Researcher: The target is the FAD assembly factor SdhE from Pseudomonadota, or a domain of it: MDDEIELRKLRWRCRRGMRELDQLLGRWLEQCWRQSPTHERALFLQLLDSEDDRLWRWFLGHEVPEDAGLADLIARIRALPD

The starting antibody Fv, numbered sequentially along each chain, is: VH: QVQLVESGGGVVQPGRSLRLSCAASGFTISDDLMHWVRQAPGKGLEWVAVIFDNGNIKYSVDSVKGRFTISRDNSKNTLFLQMNSLRAEDTAVYYCAKEGLIFGSPLGLDVWGQGTTVTVSS VL: QSVLTQPPSVSAAPGQKVTISCSGSSSLDDDFKVSWYQQLPGTAPKLLIYDNNKRPSGIPDRFSGSKSGTSTTLGITGLQTGDEADYYCGTRDYSLAQWVFGGGTKLTVL

Co-folded model of the target and the binder:
């Protein structure tokens, strides 16, 4: 699959309608997607398939996902520099 | 009062350039995706270009690639369309529009300007 | 090869119901989201329906939307002469990274 076509699709998918969440998701996409291994890309796609209320609770630290891979990815996204 | 106002249209000869502006008031465009949409006389809507809140991500319709450049100045709350090498088929009313989101739901193009007219004729 | 296909015109009498179809091509993702726009004569387009079937604040409930697979529909009940306008469907086309509109449908209220 053409990585540039997938990246174009994902840029719109990161727009969830909350500024802080959109910035977190979009920043990881632009900084990390191209060099991420297949497993990490799959975790990010799984994250984007999650409901927005749940995503926000995870990023606020009010809830921890059961999947350890998702929890670790969320922590790495939060740690990215602005 | 949320509002978008386009300006910069006019009558020009083929091969010339125009720069359109779209000033926003009642909201800040810094978080929004912004679009240009045009409508030729008696025709339907044609999407022209989008610029993301990160001003480095932009896309446009193939017929204008290399000729039109969308840009934004968030400090002036203004969207621009630089139109070079204008052709007769670019004659249209040009609208700016905001792509909105309610948390969890894409809104589509929820705020539109009134349009500015570009006429390209000899 | 239109991404979104609409009939060029529809008509109905005041007080009646009309539907306007918008069919998505196979190039769209299965879960594409449609928005509908009303353009009254001489005016800018206005959002009527987003996310297939939701109404923005201020749009009366006689306007409705639905989607089943690639087939999408705008429904207008209790037709008024003021509903006479052009109607467009629109969506994101992720494969081309473009927004697209249907060709438009002229509604005549007779």
């Amino acid at each position: 699959m053409d990585d540039e076509i997938e990246l174009r699709k994902l840029r719109w998918r990161c727009r969830r309608g909350m500024r802080e969440l959109d910035q977190l998701l979009g920043r990881w996409l632009e900084q990390c997607w191209r060099q991420s291994p297949t497993h990490e890309r799959a975790l990010f796609l799984q994250l984007l398939d999650s409901e927005d209320d749940r995503l926000w609770r995870w990023f606020l630290g009010h809830e921890v996902p059961e999947d350890a891979g998702l929890a670790d990815l969320i922590a790495r996204i939060r740690a990215l520099p602005d | 009062q949320v509002q978008l106002v386009e300006s910069g249209g006019g009558v020009v000869q083929p091969g010339r350039s125009l720069r359109l502006s779209c000033a926003a008031s009642g909201f800040t465009i810094s978080d929004d995706l912004m679009h240009w949409v045009r409508q030729a006389p008696g025709k339907g809507l044609e999407w022209v270009a989008v610029i993301f809140d990160n001003g480095n991500i932009k896309y446009s319709v193939d017929s204008v690639k290399g000729r039109f450049t969308i840009s934004r100045d968030n400090s002036k709350n203004t969207l621009f369309l630089q139109m070079n090498s204008l052709r007769a088929e670019d004659t249209a009313v040009y609208y700016c529009a905001k792509e909105g989101l309610i948390f969890g739901s894409p809104l589509g193009l929820d705020v539109w300007g009134q349009g500015t007219t570009v006429t390209v004729s000899s | 090869q239109s991404v979104l296909t609409q009939p060029p015109s529809v008509s109905a009498a005041p007080g009646q119901k009309v539907t306007i179809s918008c069919s998505g091509s196979s190039s769209l993702d299965d879960d594409f989201k449609v928005s509908w726009y009303q353009q009254l004569p001489g005016t800018a387009p206005k959002l009527l329906i987003y996310d297939n079937n939701k109404r923005p604040s201020g749009i009366p409930d006689r306007f409705s939307g639905s989607k089943s697979g690639t087939s999408t529909t705008l429904g207008i009940t209790g037709l008024q002469t003021g509903d006479e306008a052009d109607y467009y469907c629109g969506t994101r086309d992720y494969s081309l990274a473009q927004w697209v509109f249907g060709g438009g449908t002229k509604l005549t209220v007779l």

Modeller: All the structures and outcomes we discuss are computed predictions, not experimental measurements.

Researcher: If heavy G104V were made, would you expect a stronger or weaker binder?

Modeller: Weaker, by prediction. Heavy Gly104 in CDR-H3 only grazes target Asp52, and with valine the complex has no reliable pose. The loop may need glycine's small size or flexibility. The starting design stays.

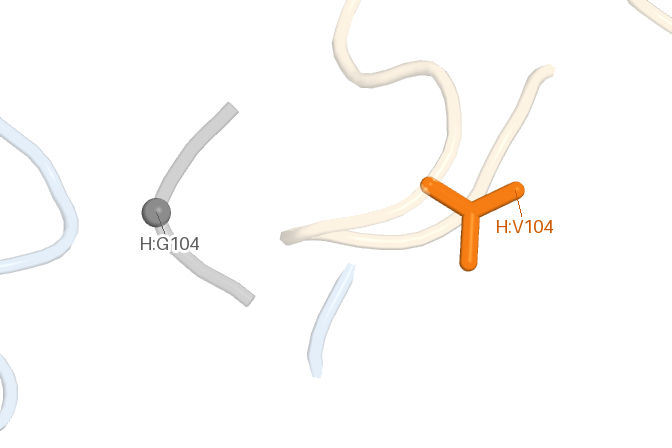
Heavy G104V, with the old residue gray and the new orange; target residues, blue in close-ups, are too distant to appear here. Throughout, dashed lines are the polar contacts of just the one model drawn; the text follows the consensus of the predictions, so the two can differ.

Researcher: Does light R92I favour binding or disfavour it?

Modeller: It is predicted to favour it greatly, giving the best design so far. Both side chains at this CDR-L3 position lie against target Trp12, but isoleucine probably suits the spot because it covers the ring without bringing positive charge to an arginine-rich surface. Heavy Val50 loses its contact with Trp12, while hydrogen bonds involving backbone appear from heavy Glu99 to target Arg15, and from light Tyr94 and Ser95 to target Arg8.

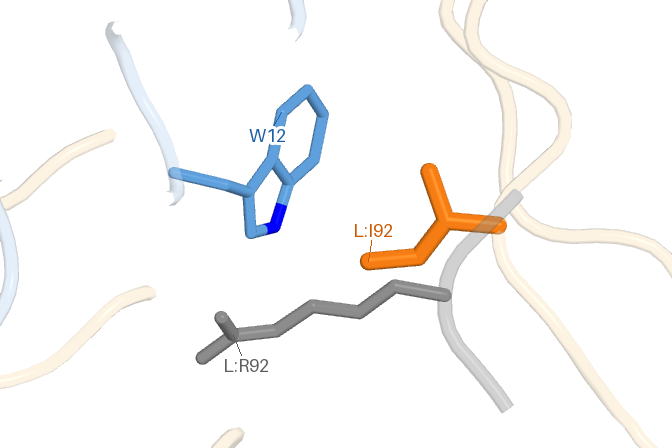
Light R92I beside target Trp12.

Researcher: With light Ile92 in place, are heavy L33Q, heavy Y59W and light Y94E together predicted to strengthen or weaken binding?

Modeller: To weaken it, so none is kept. Heavy Gln33 retains leucine's contact with target Arg15 but not Trp12. Heavy Trp59 touches target Arg8 and Trp12 but lacks tyrosine's hydrogen bond to Arg11. Light Glu94 forms a salt bridge with target Lys9 while giving up Arg8 and Trp12. The new charge pair may not repay those losses, though the substitutions cannot be judged separately.

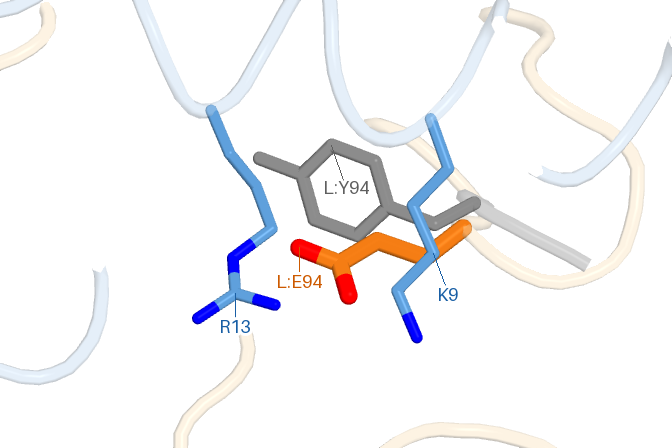
Light Y94E with target Lys9 and Arg13.

Researcher: Could heavy L33Q with light Y94Q and S95K cost the binder some of its grip?

Modeller: Yes, the predicted grip loosens sharply. In the best design so far, heavy Leu33 and light Tyr94 both meet target Trp12, and light Ser95 hydrogen-bonds to target Arg8. This design has no dependable pose, so I can only infer that less hydrophobic cover and added positive charge suit the site poorly.

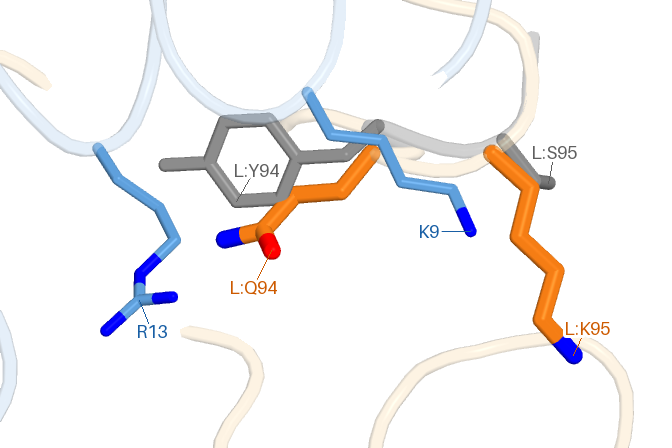
Light Y94Q and S95K with target Lys9 and Arg13.

Researcher: If heavy Y59Q were made alone, would you call the result stronger or weaker?

Modeller: Much weaker, as modelled. Heavy Tyr59 in CDR-H2 hydrogen-bonds to target Arg11 and rests against Trp12. Glutamine can form hydrogen bonds too, but yields no convincing complex, which suggests that tyrosine's ring or reach matters.

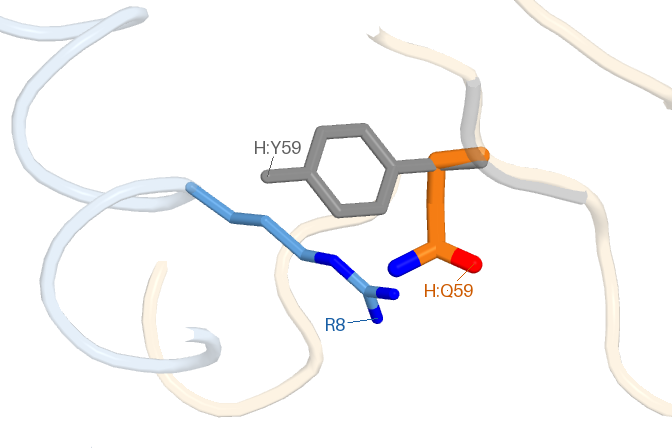
Heavy Y59Q near target Arg8.

Researcher: Does combining heavy D31E, F52D and E99F favour binding or disfavour it?

Modeller: It strongly disfavours predicted binding. Beforehand, heavy Asp31 forms a salt bridge with target Arg19, heavy Phe52 lies against target Arg11 and Trp12, and heavy Glu99 hydrogen-bonds to target Trp12 and Arg15. Afterwards the binder cannot be placed with confidence. Replacing two partners of Trp12 is a plausible cause, but no substitution is isolated.

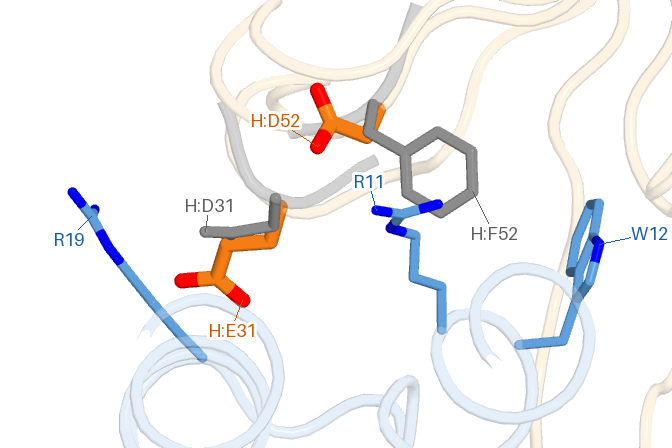
Heavy D31E and F52D with target Arg11, Trp12 and Arg19.

Researcher: Is heavy L101V predicted to strengthen or weaken binding?

Modeller: To strengthen it, and this becomes the best design so far. Heavy Leu101 in CDR-H3 touches target Arg15 and Gly17, whereas valine touches Arg15 and Arg16. The shorter, branched side chain may fit this target loop more neatly, though so small a change in contacts does not fully explain the gain.

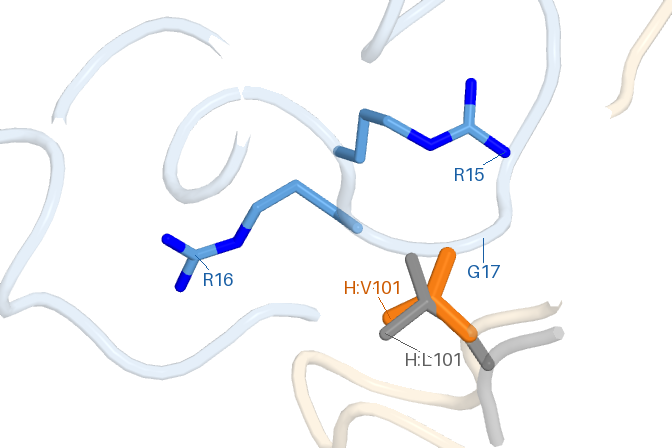
Heavy L101V with target Arg15, Arg16 and Gly17.

Researcher: Could light I92R, on that background, cost the binder some grip?

Modeller: Yes, the modelled grip loosens greatly, so isoleucine stays. Isoleucine simply rests on target Trp12, while arginine contacts both Trp12 and Arg15 and hydrogen-bonds to their backbone. But the pose shifts: heavy Tyr59 and Glu99 lose their hydrogen bonds to target Arg11 and Trp12 respectively, and heavy Lys65 approaches the like-charged target Arg8. Arginine's local gains seem to come at the expense of the wider interface.

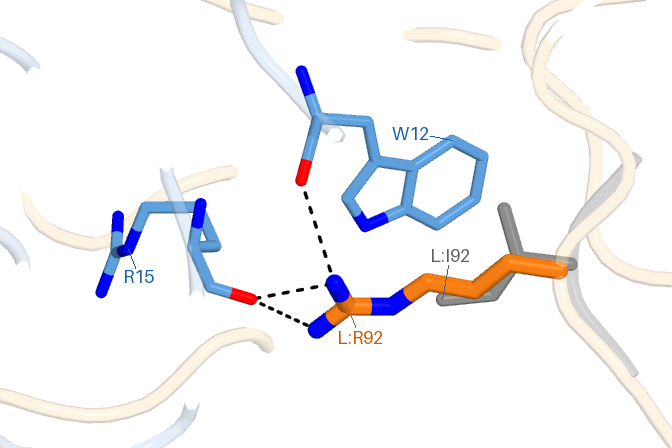
Light I92R with target Trp12 and Arg15.

Researcher: Would heavy L33Y make a stronger or weaker binder?

Modeller: A weaker one is predicted. Like leucine, tyrosine at this CDR-H1 position contacts target Trp12 and Arg15, and it adds a hydrogen bond to the backbone of Arg11. Those contacts do not explain the decline, although the larger ring may be harder to accommodate.

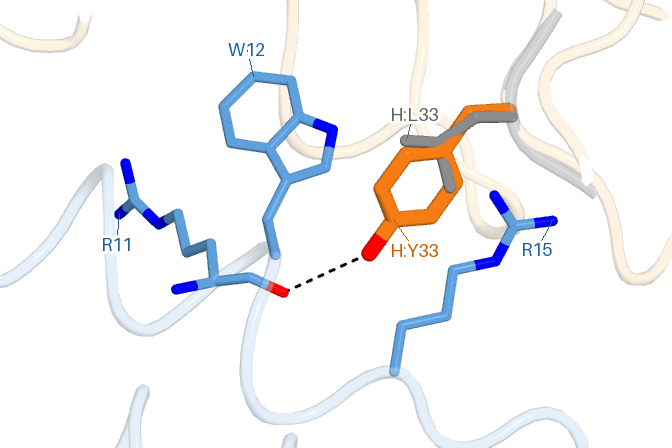
Heavy L33Y with target Arg11, Trp12 and Arg15.

Researcher: Does heavy Y59V favour binding or disfavour it?

Modeller: It disfavours it heavily in the prediction. In the best design so far, heavy Tyr59 touches target Arg8 and Trp12 and hydrogen-bonds to Arg11. Valine makes no lasting contact with the target. It is presumably too short to span the gap, and it has no hydroxyl to offer.

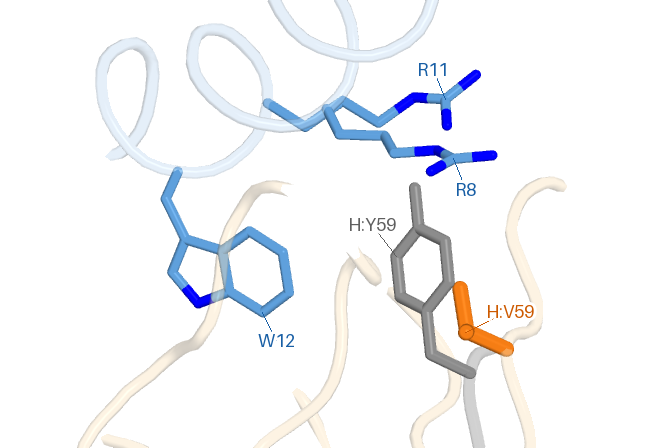
Heavy Y59V with target Arg8, Arg11 and Trp12.

Researcher: Is the heavy S30D design predicted to strengthen or weaken binding?

Modeller: Neither; predicted binding stays about the same, and serine is retained. Neither residue at this CDR-H1 position holds a contact with the target. Negative charge seems to offer little without a partner, even near a basic surface.

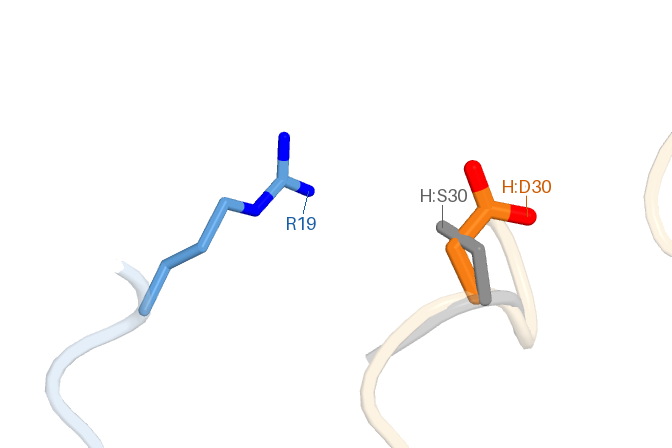
Heavy S30D with target Arg19.

Researcher: Could heavy L33N, D53Y and I102T together loosen the binder's grip?

Modeller: No, the predicted grip tightens, and all three enter the best design so far. In CDR-H2, heavy Asp53 only brushes target Arg15, whereas tyrosine lies against Arg15 and Asp22 and hydrogen-bonds to the Asp22 backbone. Heavy Asn33 keeps leucine's contact with target Arg15 but drops Trp12, and heavy Thr102 skims target Arg16 just as isoleucine does. Heavy Asp31 loses a backbone hydrogen bond to target Arg15. The tyrosine's broader contact is a possible explanation, but the gain belongs to the set.

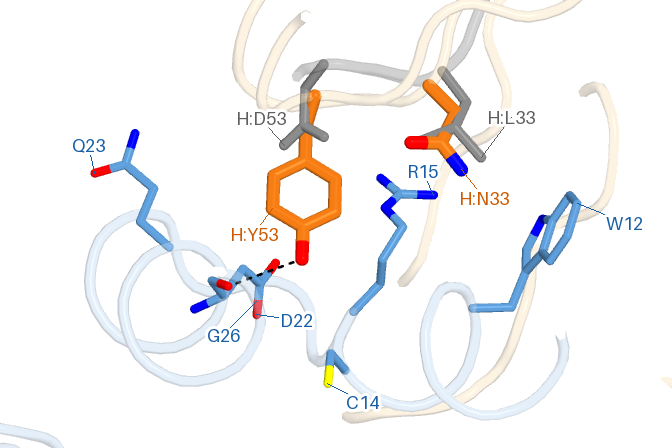
Heavy D53Y and L33N with target residues including Trp12, Arg15 and Asp22.

Researcher: If heavy F52N were added, would you call the result stronger or weaker?

Modeller: Far weaker, by prediction. Heavy Phe52 in CDR-H2 sits against Arg11 and Trp12 on a target helix, and with asparagine no trustworthy pose emerges. A small polar amide probably cannot replace the broad nonpolar face of the ring.

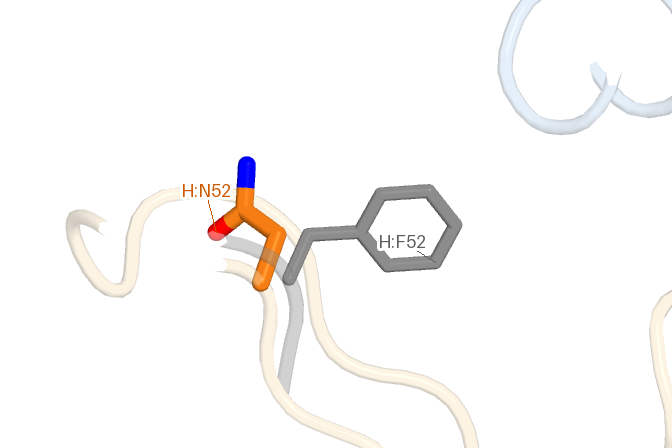
Heavy F52N, with no target residue near enough to be drawn.

Researcher: And does heavy F52Y favour binding or disfavour it?

Modeller: It strongly disfavours modelled binding, so phenylalanine stays. Tyrosine still meets target Arg11 and Trp12, and heavy Phe103 gains a contact with target Asp52. However, heavy Tyr59 leaves target Trp12, and target Arg15 loses both its contact with heavy Asn33 and its backbone hydrogen bond with heavy Glu99. The added hydroxyl may unsettle closely fitted neighbours.

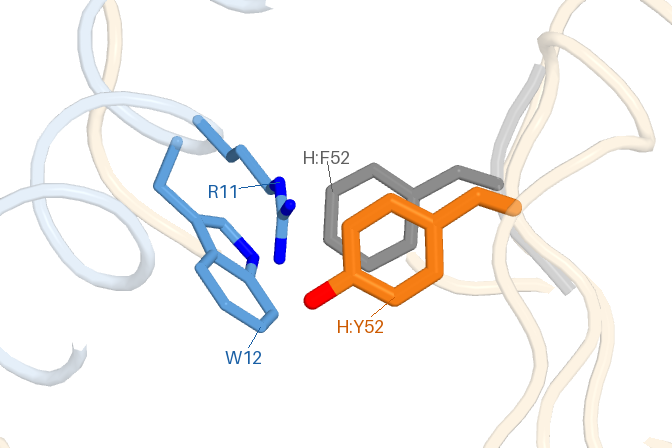
Heavy F52Y with target Arg11 and Trp12.

Researcher: Is a design with heavy N33T, Y53W and I57Q predicted to strengthen or weaken binding?

Modeller: To weaken it greatly. Heavy Trp53 extends its contacts to target Cys14 and Gly26, and hydrogen-bonds to the backbone of Arg11 instead of Asp22. Yet heavy Thr33 scarcely reaches target Arg15, and heavy Gln57 keeps isoleucine's contact with target Arg11 but loses Glu30. Heavy Tyr59 also parts from target Trp12, and light Tyr94 from target Arg8. These scattered losses appear to outweigh the larger ring's reach.

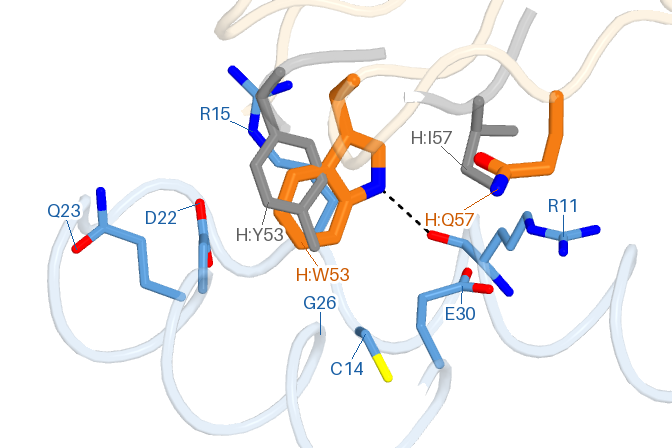
Heavy Y53W and I57Q with target residues including Arg11, Arg15, Asp22 and Glu30.

Researcher: Could heavy D31K and F52Y with light V34F cost the binder some grip?

Modeller: Yes, much of its predicted grip goes, and the pose becomes uncertain. Lysine replaces the acidic partner of target Arg19, and the ring against target Arg11 and Trp12 takes a substitution that already fares badly alone. Light Val34 in CDR-L1 has no stable target contact to lose, so the part played by its replacement is unclear.

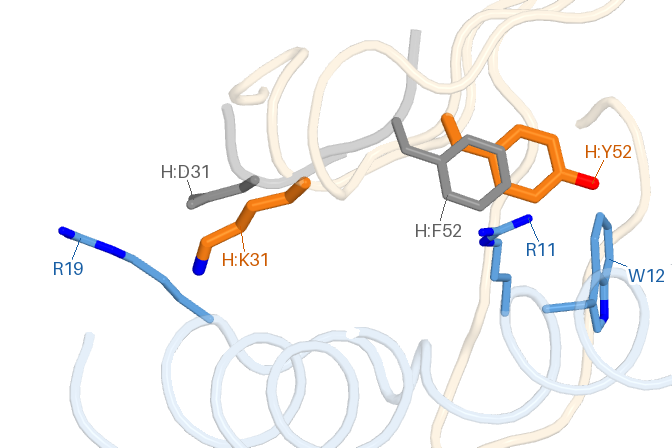
Heavy D31K and F52Y with target Arg11, Trp12 and Arg19.

Researcher: If heavy D31K, heavy Y53N and light I92R were made, would you expect a stronger or weaker binder?

Modeller: I would expect a much weaker one. Heavy Lys31 still touches target Arg19, but like charges replace the salt bridge. Heavy Asn53 hardly reaches target Arg15 and Asp22, and lacks tyrosine's hydrogen bond. Light Arg92 stays against target Trp12, though this substitution is unfavourable alone. All three may contribute, and a new hydrogen bond from heavy Asn33 to target Arg15 does not rescue the design.

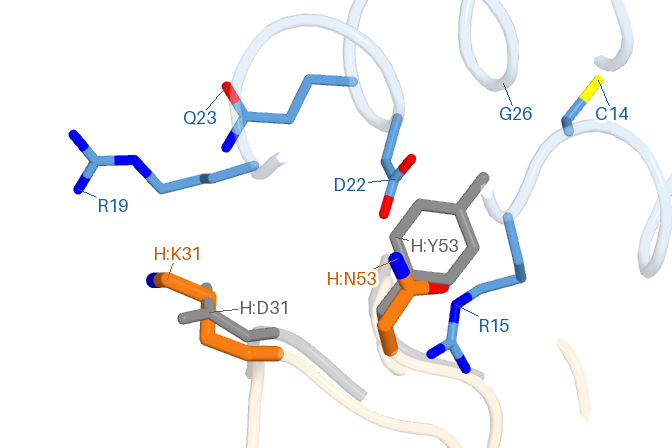
Heavy Y53N and D31K with target residues including Arg15, Arg19 and Asp22.

Researcher: Which design comes out best overall?

Modeller: The one carrying light R92I and heavy L33N, D53Y, L101V and I102T. It has a confidently modelled interface and is predicted to bind far better than the start. Its sequence is: VH: QVQLVESGGGVVQPGRSLRLSCAASGFTISDDNMHWVRQAPGKGLEWVAVIFYNGNIKYSVDSVKGRFTISRDNSKNTLFLQMNSLRAEDTAVYYCAKEGVTFGSPLGLDVWGQGTTVTVSS VL: QSVLTQPPSVSAAPGQKVTISCSGSSSLDDDFKVSWYQQLPGTAPKLLIYDNNKRPSGIPDRFSGSKSGTSTTLGITGLQTGDEADYYCGTIDYSLAQWVFGGGTKLTVL

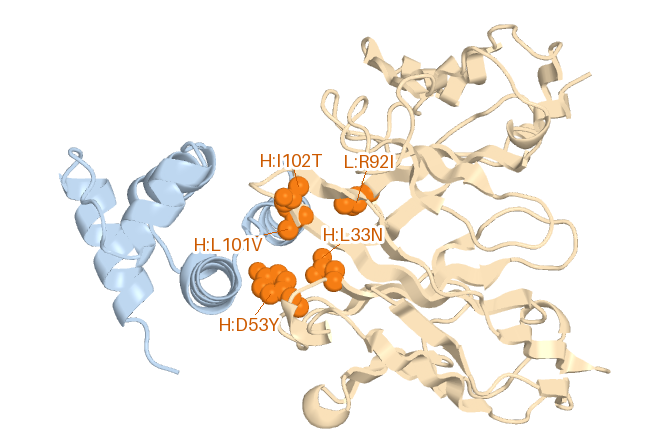
The final complex, with the target pale blue, the binder pale orange and the side chains that differ from the start as orange spheres.

Researcher: What does this target want from a binder?

Modeller: The predictions favour a close, largely nonpolar fit around target Trp12. The clearest evidence is for isoleucine over arginine at light 92, phenylalanine at heavy 52, and tyrosine at heavy 59, which also hydrogen-bonds to target Arg11. The ring of light Tyr94 and a hydrogen bond from heavy Glu99 complete that surround, though neither is varied alone.

Along the target loop at Arg15 and Arg16, they favour compact residues: valine at heavy 101 and glycine at heavy 104. Heavy Tyr53, reaching target Asp22, is favoured together with heavy Asn33 and Thr102. Acidic side chains appear useful where they have a partner, as heavy Asp31, heavy Asp32 and light Asp29 do in target Arg19, Arg15 and Lys9 respectively.

The predictions argue against positive charge close to the target's arginines, a bulky ring at heavy 33, and removing the ring at heavy 52 or 59. Even an extra hydroxyl at heavy 52 is disfavoured, and added contacts at one position seem to count for little when they disturb the fit around target Trp12.